# Fitting a helical minibinder to a nuclear transport factor 2 family protein

A β-sheet poses an awkward problem for a binder: its backbone is largely occupied with its own hydrogen bonds, so recognition depends heavily on the side chains standing above it. On this target, a nuclear transport factor 2 family protein from Erythrobacteraceae, those side chains mixed greasy surfaces that favor burial with charged and polar groups that need water or a partner. All structures and binding outcomes described here were computed, not measured.

Target sequence: MFSWLTKSRLQTARAFVEAMNGRDFAQIKNYLADDVRFIDSSGRELQSADKCLELFHRLLATAPDLQIEIGAIAERGNDILISGRSKTSTAELRGASQWRAKVEGGKIIEWQMYSNRLTPSLILLLMKDES

Starting minibinder: MLTREEIIEIFIEAAKDYLGEDVDEDEVREILDEIEEEELQSMYEFGERIDGNPDAYDFALITIEQKLEENQ

Predicted starting complex, target first:
């Protein structure tokens, strides 16, 4: 019975995207490991769930209509790969996007974003005063 | 920037390398032909910019695999 309640790594990554789309920050926090690593499209890194939550709050405040549309999601080795689109009226954040996740124990331990060529570093854009 | 057709040929070869030489190239091409230009370019561009992880074309490959499964 309890094994049937365990989410797969793929289902965890999908549920995290759904939590972001729903602005459900309680669930966003629930899916983040305490020591999660976020890596933006420039290769810059942000660590800890608290810092990642701050980033996500700023992102969704900057682009309140942002929705992540999953086109394909699959396991590749130890990674979950997501190909899709960021849909928003905020032009700098719009377009085709890809993500890579590592999941352990039902939590995201690593989340890497790949934006198209139009987007500057998300960390620099949203967190520059936090360095 | 590569043309759409150049990218499609690259992704067909990547599909053969990863999914097997016996993959149905015509079906793969049909799948790729339906991908919007911006998305196709994005898959290729990110593959070119990512050193080592994931494999350069893995995002295109997961899309192809999903569509092949849906077409069965």
């Amino acid at each position: 019975m309890f094994s049937w309640l365990t989410k797969s790594r793929l289902q965890t990554a999908r549920a995290f995207v759904e939590a972001m789309n729903g602005r459900d920050f309680a669930q966003i926090k629930n899916y983040l490991a305490d020591d999660v690593r976020f890596i933006d499209s420039s290769g810059r890194e942000l660590q800890s769930a608290d810092k990642c939550l701050e980033l996500f709050h700023r992102l969704l405040a900057t682009a309140p209509d942002l929705q992540i549309e999953i086109g394909a999601i699959a396991e590749r080795g130890n990674d979950i790969l997501i190909s899709g689109r960021s849909k928003t009226s905020t032009a700098e954040l719009r377009g085709a996007s890809q993500w890579r996740a590592k999941v352990e124990g039902g939590k995201i331990i690593e989340w890497q974003m790949y934006s198209n060529r139009l987007t500057p570093s998300l960390i620099l854009l949203l967190m520059k005063d936090e360095s | 920037m590569l043309t759409r057709e150049e990218i499609i040929e690259i992704f067909i070869e990547a599909a053969k390398d990863y999914l097997g030489e016996d993959v149905d190239e015509d079906e793969v091409r049909e799948i790729l032909d339906e991908i919007e230009e911006e998305e196709l370019q994005s898959m290729y561009e990110f593959g070119e910019r990512i050193d080592g992880n994931p494999d350069a074309y893995d995002f295109a490959l997961i899309t192809i695999e999903q569509k092949l499964e849906e077409n069965q």

The 72-residue binder faced the sheet mainly with helices 3 and 4. Each candidate carried one or more swaps in the binder and was compared with the incumbent, the best design up to that point.

## I62Y

I62Y gave a far worse predicted binder. On helix 4, I62 had rested against the target's A72, I73, A74, R76 and L81; with tyrosine, the binder could not be placed reliably. A long, polar-tipped ring probably did not fit where the compact isoleucine had. I62 stayed.

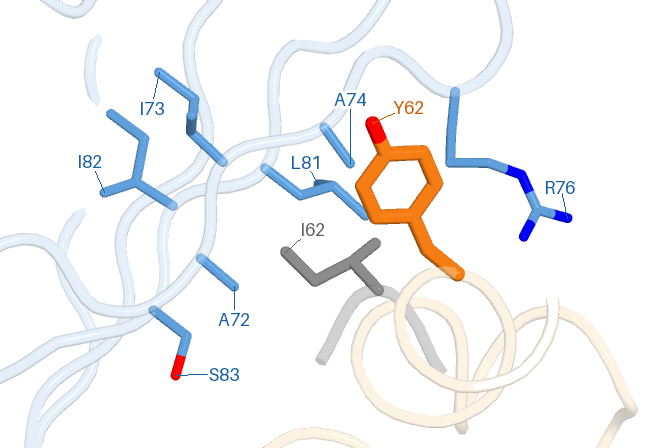
I62Y beside the target's A72, A74, R76 and L81, with the old side chain in gray, the new one in orange and target residues in blue. The close-ups each come from a single predicted structure, whose polar contacts are dashed; some don't hold up in repeat predictions, and the text doesn't count them.

## M43K

With M43K, the modelled complex held about as well as before. The helix 3 methionine had only grazed the target's S83 and Q98, whereas lysine hydrogen-bonded to S83. The new bond may merely have repaid the cost of drawing a charge out of water. The swap was not kept.

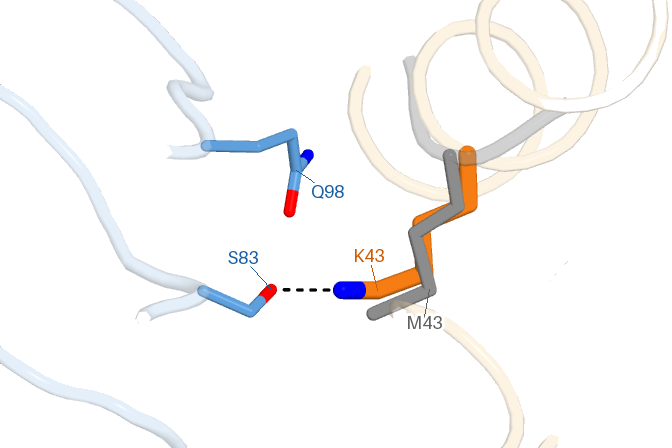
M43K near the target's S83 and Q98.

## E39I

When the binder took on E39I, its expected engagement with the target was essentially preserved. Both side chains lay against the target's A96 from helix 3, suggesting that this contact needed no charge. The binder's D58 also gained a salt bridge to the target's R76, without net benefit. The incumbent stood.

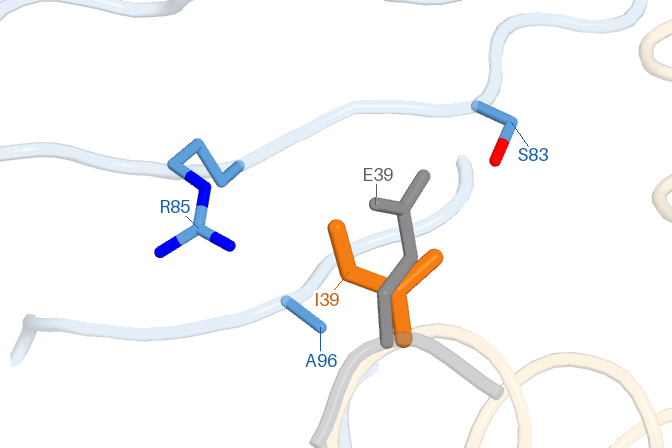
E39I with the target's S83, R85 and A96.

## E39V/F59L

In the E39V/F59L variant, the predicted interaction was weakened, and no dependable binding geometry emerged. F59, on helix 4, had spread across the target's L81, I82, Q98, W99 and Y114, an area that leucine might not cover. Valine could also have disturbed the contact with the target's A96, so blame could not be assigned. Both swaps were dropped.

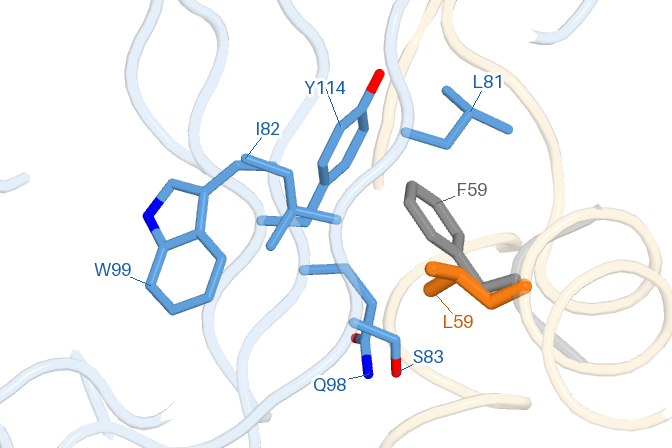
F59L among the target's L81, Q98, W99 and Y114, with the variant laid onto the earlier design's pose.

## E45L/L61W

Set against the incumbent, E45L/L61W was predicted to be worse, with an uncertain placement on the target. E45 on helix 3 had made no lasting contact, and L61 on helix 4 had only brushed the target's R76. Such marginal contacts did not explain the loss, and neither swap was retained.

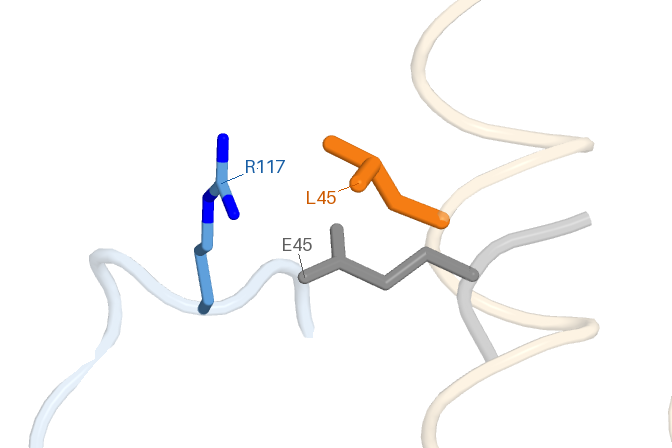
E45L near the target's R117.

## F59I/L61W

F59I/L61W made a worse binder in the prediction, again without a well-defined complex. Isoleucine removed the ring that had covered the target's sheet between L81 and Y114. However, L61W had already featured in a weaker candidate, so either swap might have been responsible. The incumbent remained.

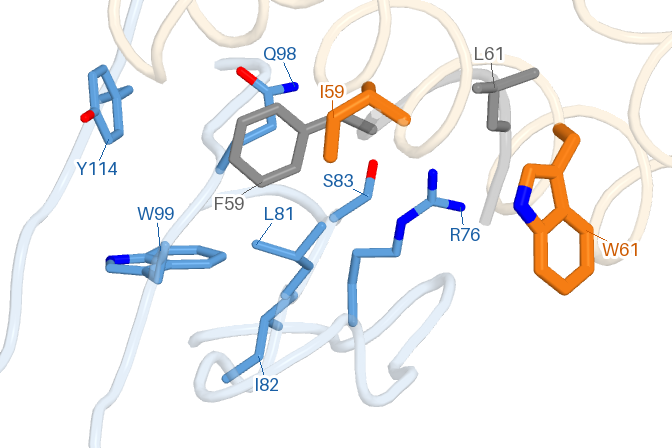
F59I/L61W with the target's R76, L81, Q98, W99 and Y114.

## E45D/F46N

Owing to E45D/F46N, the modelled complex strengthened. On helix 3, F46 had leaned on the target's Y114; asparagine kept that contact and added a hydrogen bond to the target's Q98. The binder's E38 also gained a hydrogen bond to the backbone of the target's A96, while position 45 still had no regular partner. Pairing amide with amide was a plausible source of the gain, although neither swap was tested alone. Both entered the new incumbent.

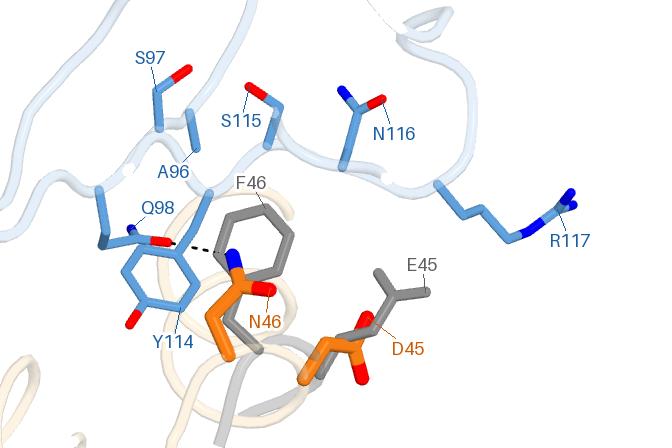
E45D/F46N with the target's A96, Q98, Y114 and R117.

## E36D

Once the binder took on E36D, its expected engagement was enhanced. This loop residue formed a salt bridge with the target's R85 both before and after, so the contacts alone did not account for the gain. Aspartate, shorter by a methylene, may have given up less freedom in making the same pairing. It was carried forward.

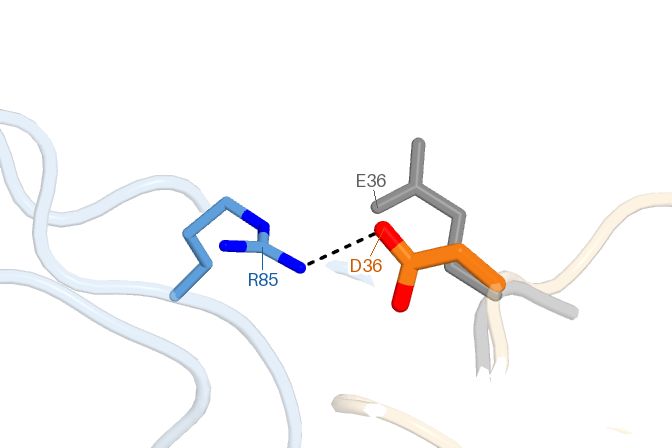
E36D beside the target's R85.

## M43R/E65D

In the M43R/E65D variant, the computed interaction was greatly weakened, and the binder's position became unclear. E65 on helix 4 had formed a salt bridge with the target's R76, which aspartate may have been too short to reach. Alternatively, arginine may have crowded the target's S83 and Q98, where lysine had been tolerated. Both swaps were discarded.

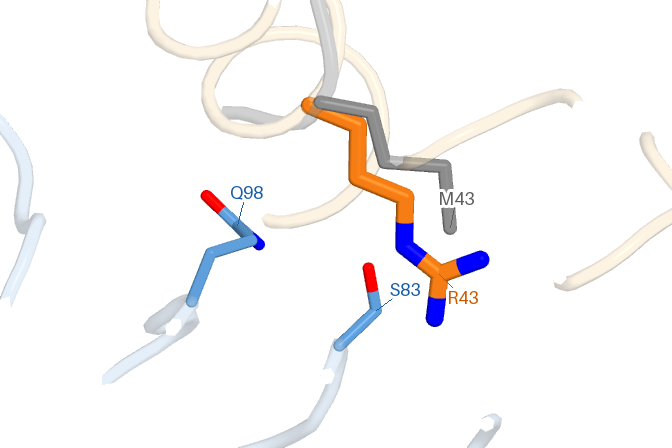
M43R near the target's S83 and Q98.

## I62V

Compared with the incumbent, I62V was predicted to bind worse. Isoleucine had touched the target's A72, A74, R76 and L81, but valine kept only A74. Contacts gained between the binder's Y18 and the target's R76, and between the binder's F59 and the target's W99, did not compensate. Since tyrosine had also fared badly, the site appeared sensitive to size in both directions. I62 was retained.

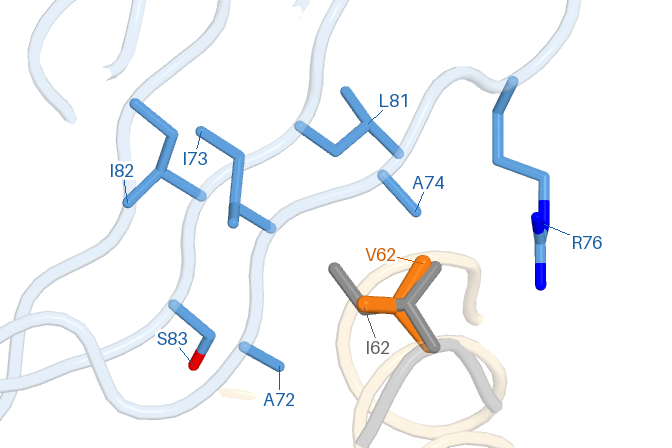
I62V with the target's A72, A74, R76 and L81.

## F59R/Q66F

F59R/Q66F yielded a far worse predicted binder, with no trustworthy pose. Arginine put a charge where the ring had met the target's L81, I82, S83, Q98 and Y114. Further along helix 4, Q66 had hydrogen-bonded to the backbone of the target's G71, which a phenylalanine side chain could not do. Either change could have been costly, and neither was kept.

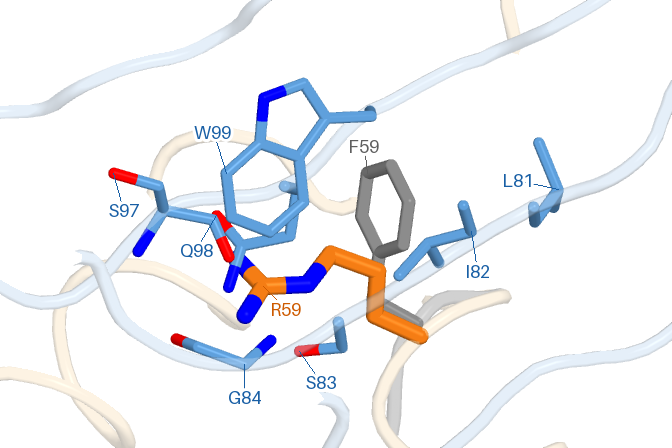
F59R among the target's L81, I82, Q98 and W99, with the variant laid onto the earlier design's pose.

## Q66N

With Q66N, the modelled complex grew stronger. The shorter amide still rested on the target's A72, but its hydrogen bond moved from the backbone of G71 to that of I73. Asparagine probably matched the distance to this strand better, with fewer rotatable bonds to restrain. The candidate became the incumbent.

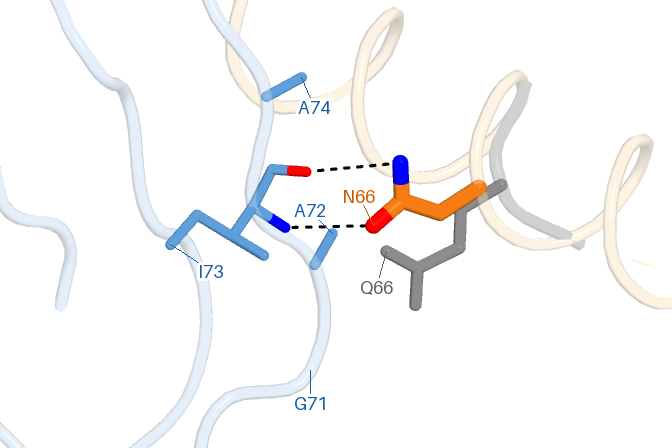
Q66N with the target's G71, A72 and I73.

## I62Y on the updated incumbent

When the updated binder took on I62Y, its expected engagement was severely impaired. Tyrosine kept the target's R76 and L81 but lost A72, I73, A74 and I82. Along helix 4, D58 left the target's L81, N66 left A72, and E65 lost its salt bridge to R76. New contacts from the binder's E39 and F59, to the target's S83 and W99 respectively, did not make up for this. The ring seemed to have pried the helix away from the sheet, and was rejected again.

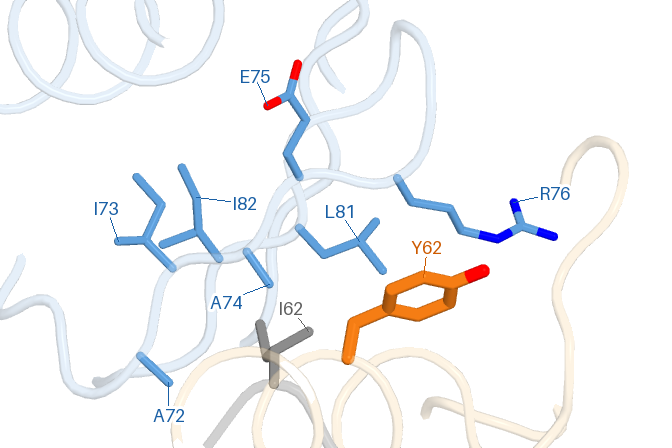
I62Y with the target's A72, I73, A74, R76 and L81.

## F59I/E65N

In the F59I/E65N variant, the predicted interaction was much weaker, and no convincing pose remained. The pair removed both the aromatic cover over the target's L81, Q98 and Y114 and the charge that had paired with its R76. Their separate costs could not be resolved, and the incumbent was unchanged.

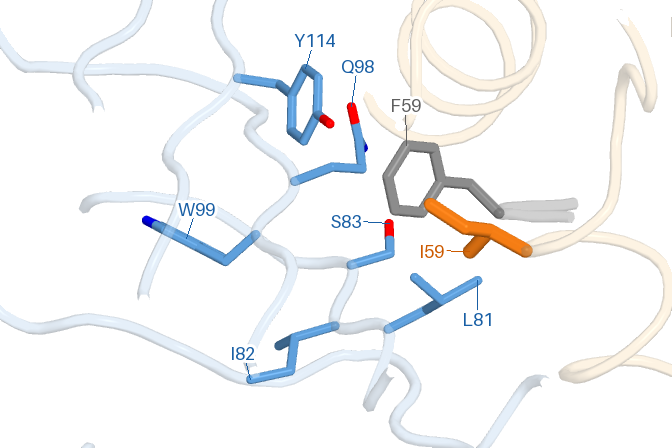
F59I among the target's L81, I82, Q98 and Y114.

## E39L/E48Q

Measured against the incumbent only by prediction, E39L/E48Q came out better. L39 lay against the target's A96 as glutamate had, while position 48, also on helix 3, remained without a steady partner. Isoleucine at 39 had brought no gain on the starting design, so hydrophobicity alone was an unlikely explanation. Leucine's shape, its preference for helices or the removal of charge at 48 may have helped. Both swaps were adopted.

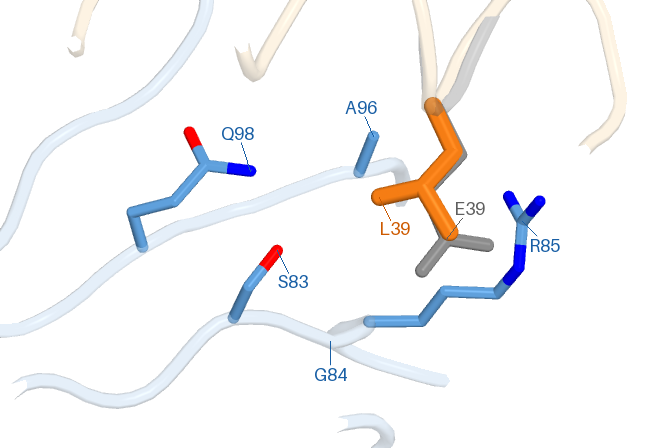
E39L with the target's S83, R85, A96 and Q98.

## P54L

P54L produced a better predicted binder. This loop proline had touched the target's L81 in the starting design but had no consistent contact in the incumbent. Leucine reached the target's R76, D79, L81 and R100, although the binder's F59 lost touch with the target's I82. The longer side chain probably buried more of L81 and the hydrocarbon stems of its charged neighbors. It was carried forward.

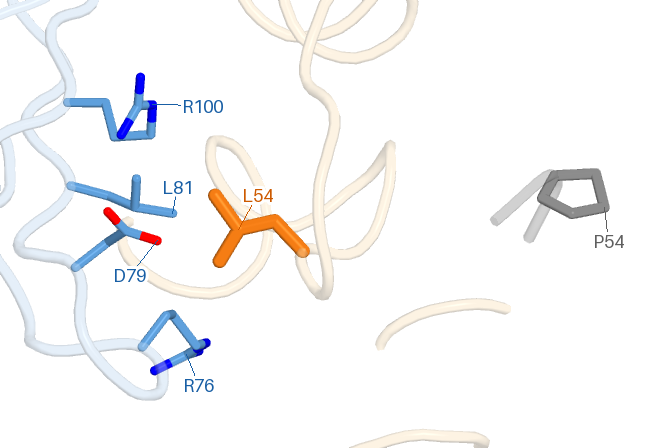
P54L with the target's R76, D79, L81 and R100, with the old binder laid onto the new pose.

## I7K/I50L

Owing to I7K/I50L, the computed complex strengthened. In the binder's loop, I50 had by then rested on the target's L81; leucine spanned both L81 and Y114. Meanwhile, the binder's L54 and I62 lost the target's R100 and I73, respectively. Position 7, on helix 1, made no sustained contact with either side chain. The wider reach of L50 was the more direct explanation, but a contribution from K7 could not be excluded. Both were kept.

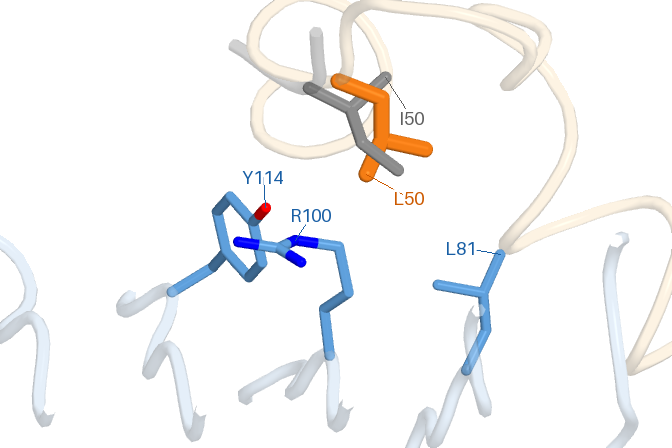
I50L with the target's L81, R100 and Y114.

## The resulting design

The best design carried I7K/E36D/E39L/E45D/F46N/E48Q/I50L/P54L/Q66N. It was predicted to bind far better than the starting design, with a confidently modelled interface.

Final sequence: MLTREEKIEIFIEAAKDYLGEDVDEDEVREILDEIDEELLQSMYDNGQRLDGNLDAYDFALITIENKLEENQ

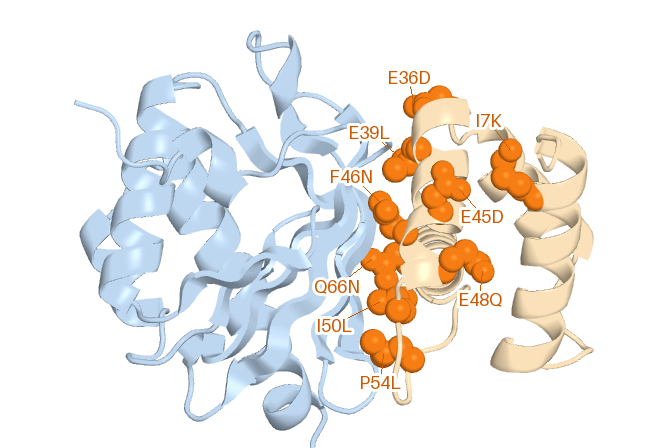
The final complex, with the target in pale blue, the binder in pale orange and side chains that differ from the start as orange spheres.

## What this target wants from a binder

The predictions favored closely fitted hydrophobic cover around the target's L81, supplied by the binder's L50, L54, F59 and I62. Isoleucine at 62 outperformed both a smaller and a larger side chain, and leucine at 54 improved on proline. Every candidate lacking F59 fared worse, though each also carried another swap.

Around that center, the favored design used short amides: N66 for the backbone of the target's I73 and, less certainly, N46 for its Q98, alongside the binder's S42. Acids met the target's arginines, with D36 and E38 at R85, and D58 and E65 at R76. The binder's L39 lay against the target's A96.

The predictions argued most clearly against tyrosine or valine at binder position 62. From paired swaps only, they also cautioned against replacing F59, shortening or neutralizing E65, and placing tryptophan at 61. An added hydrogen bond or salt bridge did not ensure a predicted gain, whereas a small change in side-chain length could matter in either direction.